An isoleucine on a strand of the target lies at the centre of this site, offering a binder both a greasy side chain and a backbone to pair with. The target is a predicted thioesterase from Gammaproteobacteria, and the binder is an 83-residue minibinder. Nothing here is tested at the bench: every structure and every effect on binding is a model's prediction.

Target sequence: MTYVDAISWDMLNPFIMPIKVLEPHTDRLGHTNNTTYLNWMEEVSWRHIDPLGMSWAAHEKLGKAMAITRTEVDYLAASHADDELYIGTWITACDGRLQSSRHFQIFRPADGKTIVRANSHYACIDMKSGKPTRMPKEFVEAHRKAMEAHGLTPAPD

Starting binder: DDLDIEIRRDGNTISIYVRRDDGDWVLIFTMYVDDDLFPIIVVKNDGLIARARVYEDDDGDIKVEVTATDDDGKRERKEIRLN

This is the structural model for those sequences.
């Protein structure tokens, strides 16, 4: 298998999760279902924030979560069963109070193609009421750590 | 003169750092790893390039192999076992 040098991530220092496309991920045309990419985006997001102090246990303790308010997805190329992909993600913005944003890029090293680019936008909510609420310090700190690792500057507290 | 590689593991997450000589460590990327095998991926930061792959050796061990290079052609290699 010949691999292309993949120095084409959108931003510095992505958090990366490997993906293997399996037959159940694909439709009758043999293309990965668009909804499957959304599931991988959710999975990599949890993998990213879990060790930064935003584990599920931390969410339960604090009673707060970052809820998606909008996602924009560009489906740029098809992928197929047996494709080996990487999904990279970055926390790209955080206002230190209520809102944050995340970027995603799904990349196929074998041919150097970006399969998907996406952005998600979040607001902090109270898990009991579902209403917007201020981020706890723990969420702000997790976003700060992620953004600093990406070489980005988060908003001050 | 040489490059150093640090592969820091925290559960199922690894972070790949590279430094020049006795300079500061530069984080190149962080990766979630499991039992799946993956081809070489290349990430560049600050003139440093890290190439990583997840593979299974002849003994059945799952490993992450990292090769780092810089703009001057210096190279270094390191690997860790995942299982």
């Amino acid at each position: 298998m010949t691999y292309v040098d993949a120095i084409s991530w959108d931003m510095l220092n992505p958090f990366i999760m490997p993906i293997k496309v399996l037959e159940p991920h694909t439709d009758r045309l043999g293309h990965t279902n668009n909804t499957t990419y959304l599931n991988w985006m959710e999975e990599v997001s949890w993998r990213h924030i879990d060790p930064l102090g935003m584990s599920w246990a931390a969410h339960e303790k604090l009673g707060k979560a970052m809820a998606i308010t909008r996602t924009e997805v560009d489906y740029l190329a098809a992928s197929h069963a047996d494709d080996e992909l990487y999904i990279g993600t970055w926390i790209t913005a955080c206002d230190g109070r209520l809102q944050s944003s995340r970027h995603f890029q799904i990349f196929r090293p074998a041919d150097g193609k970006t399969i998907v680019r996406a952005n998600s936008h979040y607001a902090c909510i109270d898990m009991k009421s579902g209403k917007p609420t201020r981020m706890p310090k723990e969420f702000v700190e997790a976003h700060r750590k992620a953004m600093e690792a990406h070489g980005l500057t988060p908003a001050p507290d | 003169d040489d490059l150093d590689i640090e592969i820091r593991r925290d559960g199922n997450t690894i972070s790949i750092y590279v430094r020049r000589d006795d300079g500061d460590w530069v984080l190149i990327f962080t990766m979630y790893v499991d039992d799946d095998l993956f081809p070489i991926i290349v990430v560049k930061n600050d003139g440093l390039i890290a190439r990583a792959r997840v593979y299974e050796d002849d003994d059945g061990d799952i490993k992450v192999e990292v090769t780092a290079t810089d703009d001057d052609g210096k190279r270094e290699r390191k690997e860790i076992r995942l299982n």

The isoleucine is the target's Ile16. At the start, the binder's third strand pairs with the target backbone there, while its fourth strand lies against the target's Trp9, Ile16 and Tyr86. Each trial is compared with the parent, the best design so far.

## Trial 1: V43P

Q: What does V43P do in the binder's fourth strand?

A: It is predicted to weaken binding. The binder's Val43 rests against the target's Trp9, but with proline the model finds no convincing pose. Proline lacks a backbone NH and restricts the chain, so it probably disturbs the strand. The parent stays.

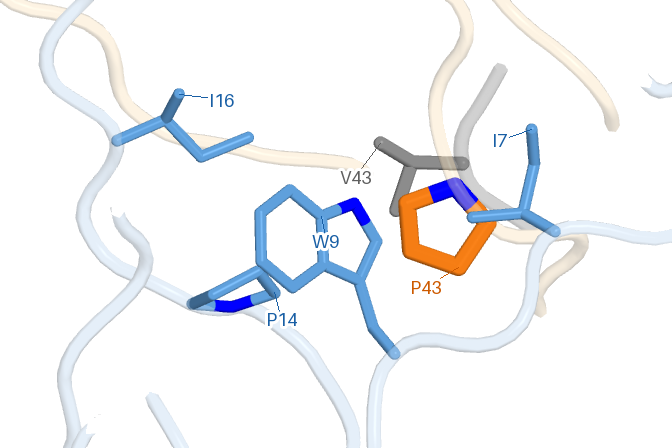
V43P near the target's Ile7, Trp9, Pro14 and Ile16, with the old side chain gray, the new one orange and target residues blue. The close-ups each come from a single predicted structure, whose polar contacts are dashed; the text goes by what most predictions agree on, which may be fewer bonds.

## Trial 2: L27Q

Q: How does L27Q, in the third strand, fare?

A: Predicted affinity is about the same. Leu27 touches the target's Ala149 and hydrogen-bonds through its backbone to the target's Asn13. Glutamine leaves Ala149 and both packs against and bonds to Asn13, which also gains a bond to the binder's Phe29 backbone. However, the binder's Asn45 loses its bond to Asn13, and its Phe38 leaves the target's Tyr86. Gains and losses may cancel, and the change is not kept.

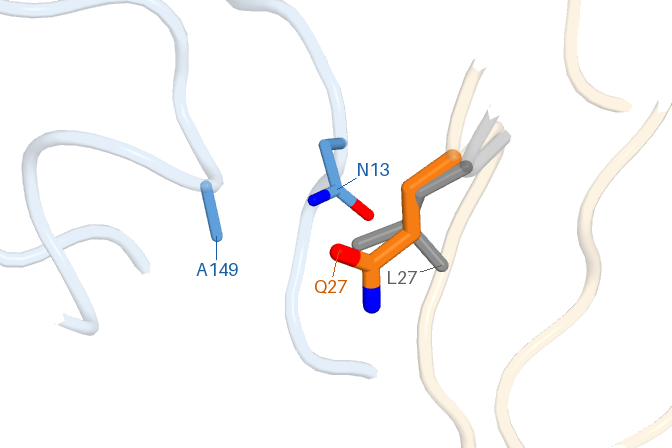
L27Q with the target's Asn13 and Ala149.

## Trial 3: I28F and I40T

Q: What follows from I28F in the third strand plus I40T in the fourth?

A: This design is more likely to bind, by the model. Position 28 only grazes the target's Asn13 and Pro14 either way. Ile40 hardly meets the target, whereas the smaller, polar Thr40 lies against its Tyr3 and makes a backbone hydrogen bond to its Tyr86.

Elsewhere, the binder's Thr13 reaches the target's Phe15, and Leu37 and Pro39 reach its Pro18. The binder's Met31 leaves Ile16, and Phe38 leaves Pro18 and Tyr86. The contacts hint at Thr40, but neither change is tested alone. Both pass into the new parent.

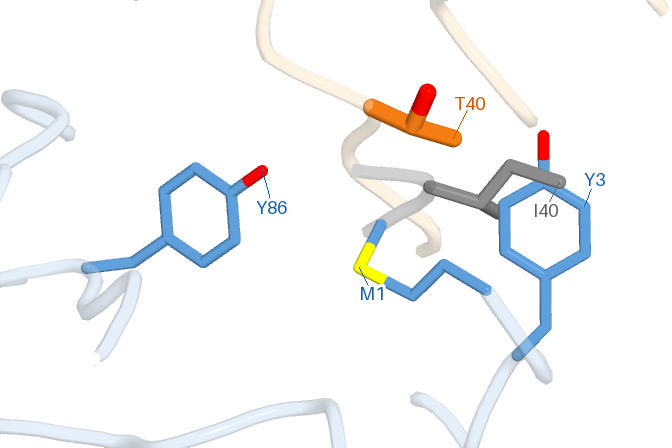
I40T with the target's Met1, Tyr3 and Tyr86.

## Trial 4: R51S and R53K

Q: What do R51S and R53K do in the fifth strand?

A: They leave predicted binding essentially level. Serine gives up Arg51's contact with the target's Tyr3, and position 53 has no lasting target contact as arginine or lysine. The binder's Met31 meanwhile picks up the target's Ile16 and Pro18. These arginines seem peripheral, and the parent is retained.

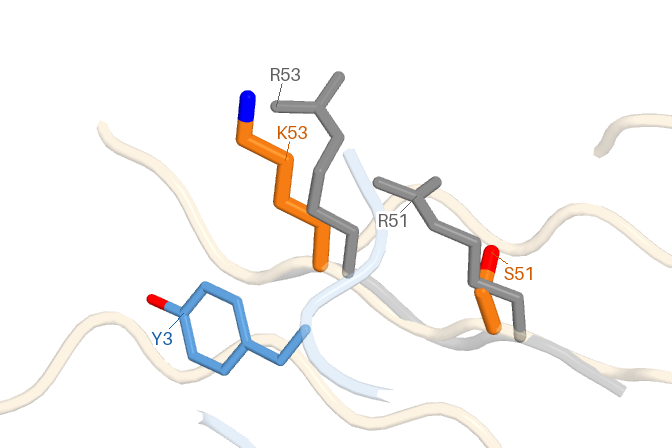
R51S and R53K with the target's Tyr3.

## Trial 5: P39A and R51K

Q: What happens with P39A, in the loop before the fourth strand, and R51K?

A: Predicted affinity is much lower. In the parent, Pro39 sits against the target's Pro18 and Tyr86, and Arg51 against its Tyr3; the variant cannot be placed reliably. Since trial 4 tolerates replacing Arg51, the likelier cause is losing the proline ring, which stiffens the loop and suits an aromatic neighbour. Neither change is kept.

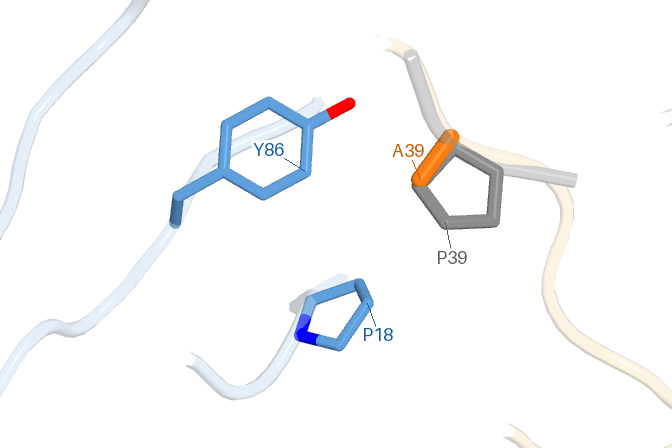
P39A with the target's Pro18 and Tyr86.

## Trial 6: Y32I

Q: What is the effect of Y32I in the third strand?

A: The binder is far less likely to bind, by the model. Tyr32 lies against the target's Phe15, Met17 and Arg47, hydrogen-bonds to Arg47, and pairs its backbone with Ile16. The isoleucine variant has no dependable pose. This parent may rely on tyrosine's broad ring or hydroxyl, and it keeps Tyr32.

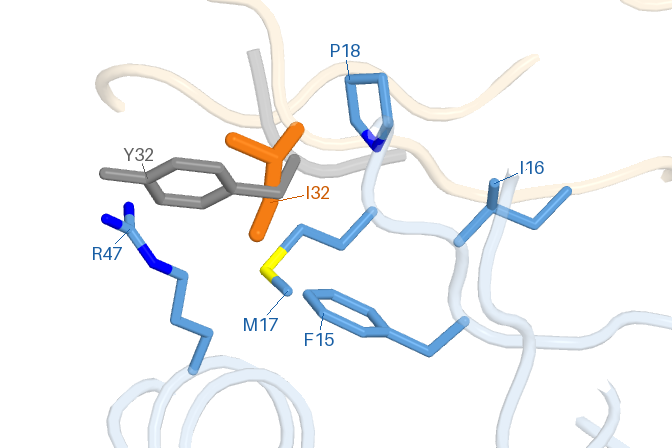
Y32I among the target's Phe15, Ile16, Met17, Pro18 and Arg47.

## Trial 7: L27Q

Q: How does L27Q fare on the parent carrying Phe28 and Thr40?

A: Here it is predicted to strengthen binding greatly. Gln27 again trades the target's Ala149 for packing and a hydrogen bond at Asn13, and the binder's Phe29 backbone again bonds to Asn13. This time no other contact is lost, and the binder's Met31 gains the target's Ile16 and Pro18.

An amide is a natural partner for asparagine, but the contrast with trial 2 suggests that its benefit depends on how the rest of the binder sits. Gln27 joins the parent.

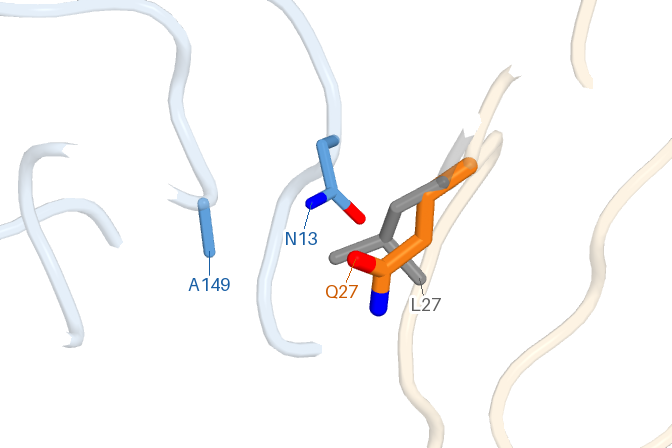
L27Q beside the target's Asn13 and Ala149.

## Trial 8: Y32I and I41V

Q: What comes of Y32I together with I41V in the fourth strand?

A: Predicted affinity is higher. Ile32 loses tyrosine's hydrogen bond to the target's Arg47, but still packs against Arg47 and Phe15, adds Met17, and keeps the backbone pairing with Ile16. The shorter Val41 lets go of the target's Ile7 while holding Ile16 and Tyr86.

Both new residues are β-branched, a shape that favors strands. The reversal from trial 6 could reflect Gln27 steadying the interface, Val41 adjusting the fit, or both. The two changes are carried forward.

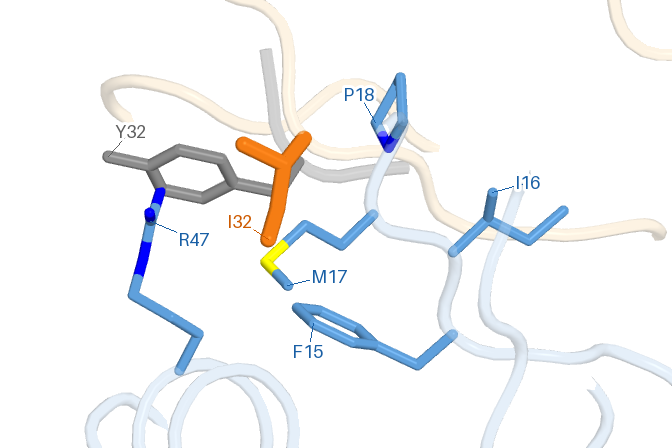
Y32I with the target's Phe15, Ile16, Met17, Pro18 and Arg47.

## Trial 9: Q27M and T40F

Q: What do Q27M and T40F do together?

A: They are predicted to weaken binding sharply. The parent's Gln27 bonds to the target's Asn13, and its Thr40 backbone to Tyr86; the variant settles into no trustworthy pose. Methionine lacks the amide, and phenylalanine may crowd the approach to Tyr86. Either could be responsible, and both are dropped.

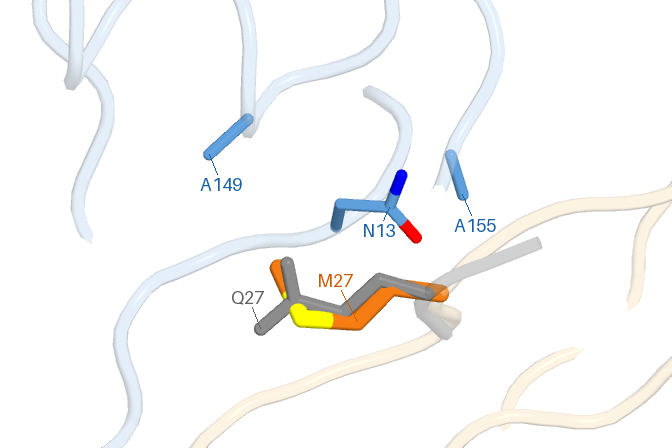
Q27M with the target's Asn13, Ala149 and Ala155.

## Trial 10: F28L and I49V

Q: How about F28L with I49V in the fifth strand?

A: The pair is less likely to bind, by the model. Leu28 skims the target's Asn13 and Pro14 just as Phe28 does, and Val49 brushes its Asp5 where Ile49 has no regular partner. These contacts do not explain the decline; the smaller side chains might alter the binder's own packing. The parent stands.

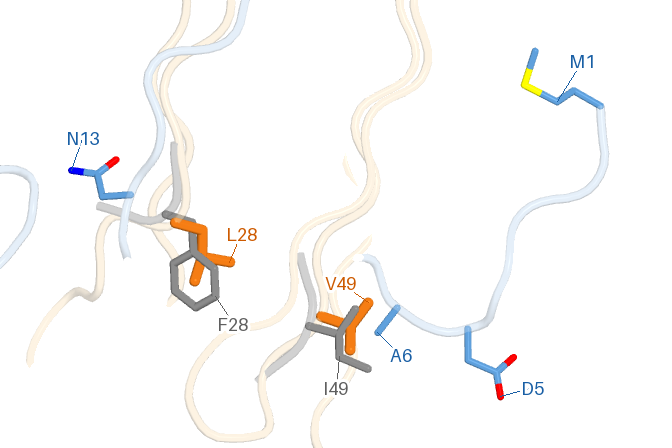
F28L and I49V with the target's Met1, Asp5, Ala6 and Asn13.

## Trial 11: N45H and R51Y

Q: What results from N45H in the fourth strand and R51Y in the fifth?

A: Predicted affinity falls steeply. His45 touches the target's Leu12 as Asn45 does, while Tyr51 loses arginine's faint contact with its Met1. The binder shifts: its Phe28 and Thr30 form backbone bonds to the target's Asn13, and its Met31 leaves Pro18. The new rings may push it into a poorer position despite those added bonds. Neither is adopted.

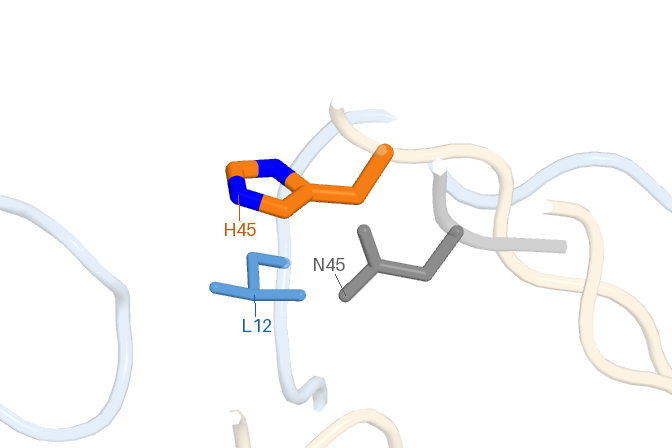
N45H with the target's Leu12.

## Trial 12: V42Y and V43I

Q: What is the outcome of V42Y and V43I, neighbours in the fourth strand?

A: The model makes this design much less likely to bind. Val42 lightly touches the target's Ala6, Ile7 and Trp9, and Val43 just reaches Trp9. With both enlarged, no clear pose emerges, so light contact may not mean spare room. The valines remain.

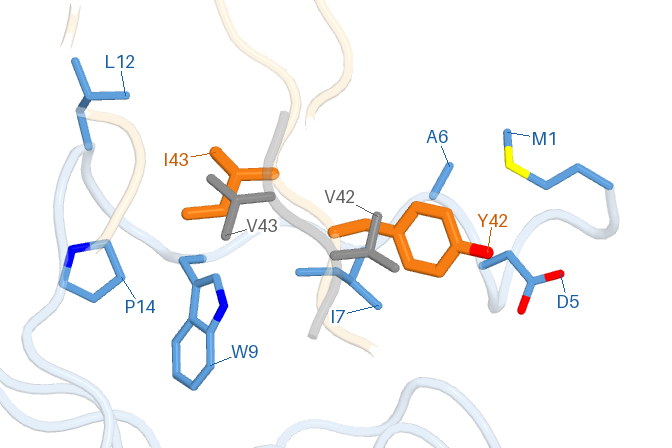
V42Y and V43I near the target's Ala6, Ile7, Trp9 and Leu12.

## Trial 13: Q27Y and V42R

Q: Where do Q27Y and V42R lead?

A: To a far lower predicted affinity. The variant's placement is uncertain. Tyrosine replaces the amide that partners the target's Asn13, and arginine brings length and charge where Val42 skirts the target's nonpolar Ala6, Ile7 and Trp9. Their effects cannot be separated, and the parent continues.

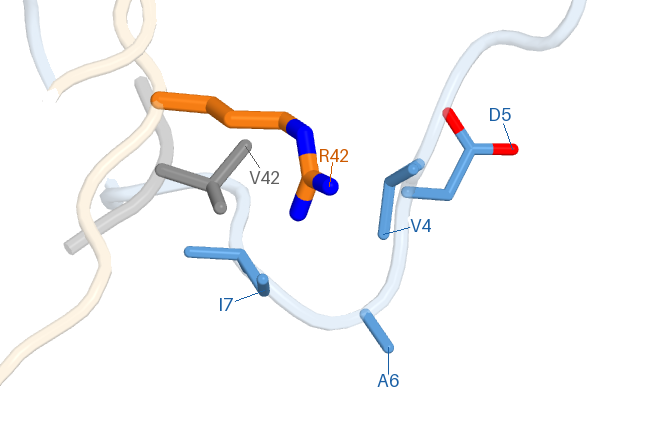
V42R with the target's Val4, Asp5, Ala6 and Ile7.

## Trial 14: I32M

Q: What does I32M do in the third strand?

A: This change is predicted to weaken binding. Met32 meets the same target residues as Ile32, namely Phe15, Met17 and Arg47, and preserves the backbone pairing with Ile16. The contacts therefore give no reason, though a flexible, unbranched chain may support the strand less well. Ile32 stays.

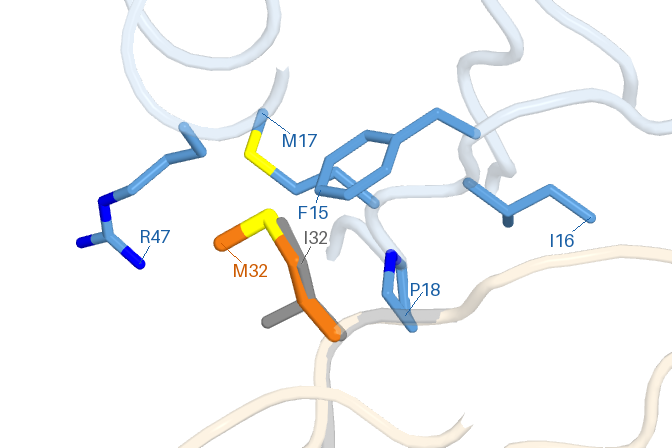
I32M among the target's Phe15, Ile16, Met17, Pro18 and Arg47.

## Trial 15: L37P

Q: How does L37P fare in the loop between the third and fourth strands?

A: Predicted affinity is markedly lower. Leu37 covers the target's Pro18, whereas proline merely brushes its Glu84. The binder's Met31 also loses Pro18, although Thr40 gains the target's Tyr3. Uncovering Pro18, perhaps by reshaping the loop, is a plausible cause. Leucine is retained.

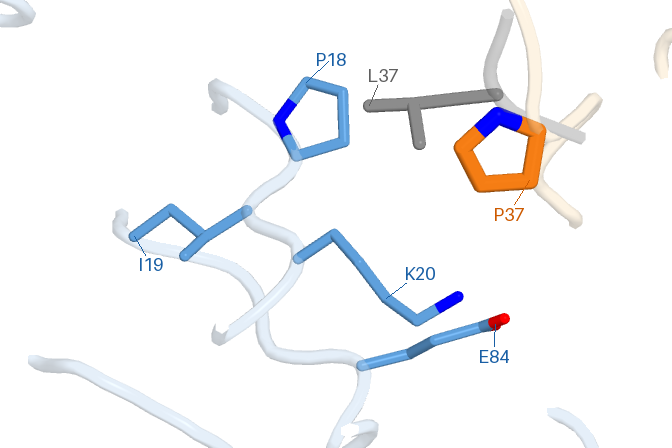
L37P with the target's Pro18, Ile19, Lys20 and Glu84.

## Trial 16: I32K and P39L

Q: What follows from I32K with P39L?

A: The result is far less likely to bind, by the model, and has no credible pose. Lysine would put a positive charge beside the target's Arg47 and its greasy Phe15 and Met17. Leucine removes the rigid ring that fits against the target's Pro18 and Tyr86. Either may hurt, and neither is kept.

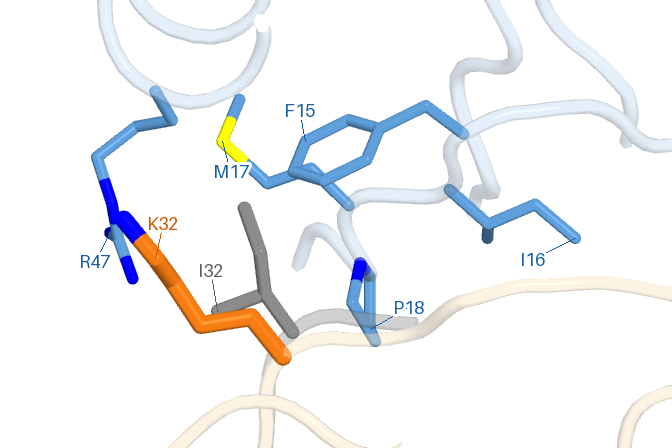
I32K, laid onto the parent's pose, with the target's Phe15, Met17 and Arg47.

## Trial 17: T30F and T40L

Q: What do T30F in the third strand and T40L in the fourth do?

A: They are predicted to weaken binding severely. Thr30 pairs its backbone with the target's Pro14 and Ile16 and rests on Phe15, while Thr40's backbone bonds to Tyr86. The model cannot settle on a pose for the variant. Larger, non-β-branched side chains may keep these backbones from approaching closely, though the blame cannot be divided. Both threonines stay.

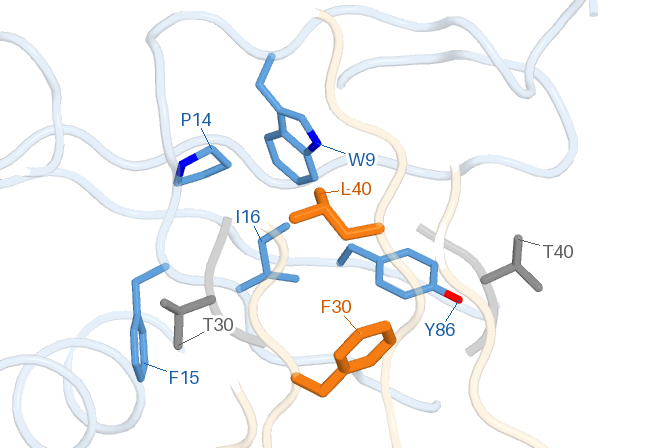
T30F and T40L, laid onto the parent's pose, with the target's Pro14, Phe15, Ile16 and Tyr86.

## What the target wants

The best design comes from trial 8 and carries L27Q, I28F, Y32I, I40T and I41V. It has a confidently modelled interface and a far higher predicted affinity than the start.

Final binder: DDLDIEIRRDGNTISIYVRRDDGDWVQFFTMIVDDDLFPTVVVKNDGLIARARVYEDDDGDIKVEVTATDDDGKRERKEIRLN

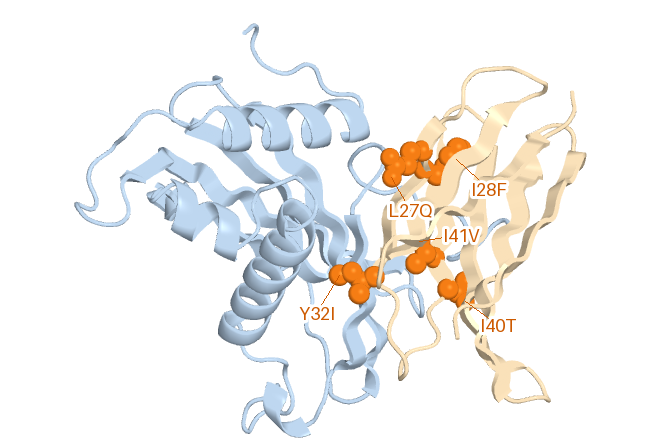
The final complex, with the target pale blue, the binder pale orange and side chains that differ from the start as orange spheres.

The predictions favor a binder strand paired with the target backbone at Pro14 and Ile16, through a compact Thr30 and through position 32. There, isoleucine suits the target's Phe15, Met17 and Arg47 better than methionine, but it improves on tyrosine only in a design that also has Gln27 and Val41. Glutamine at 27 supplies an amide for the target's Asn13, with a benefit seen once Phe28 and Thr40 are present.

Nonpolar binder side chains complete the interface: Phe29, Met31 and Val41 around the target's Ile16; Met31, Leu37 and Pro39 over its Pro18; and Pro39 and Val41 against its Tyr86, where a small Thr40 adds a backbone bond.

The predictions argue against proline at binder positions 37 and 43. Less certainly, because the changes come in pairs, they disfavor replacing Gln27 or Pro39, a positive charge at 32, and added bulk at 30, 40 or 42.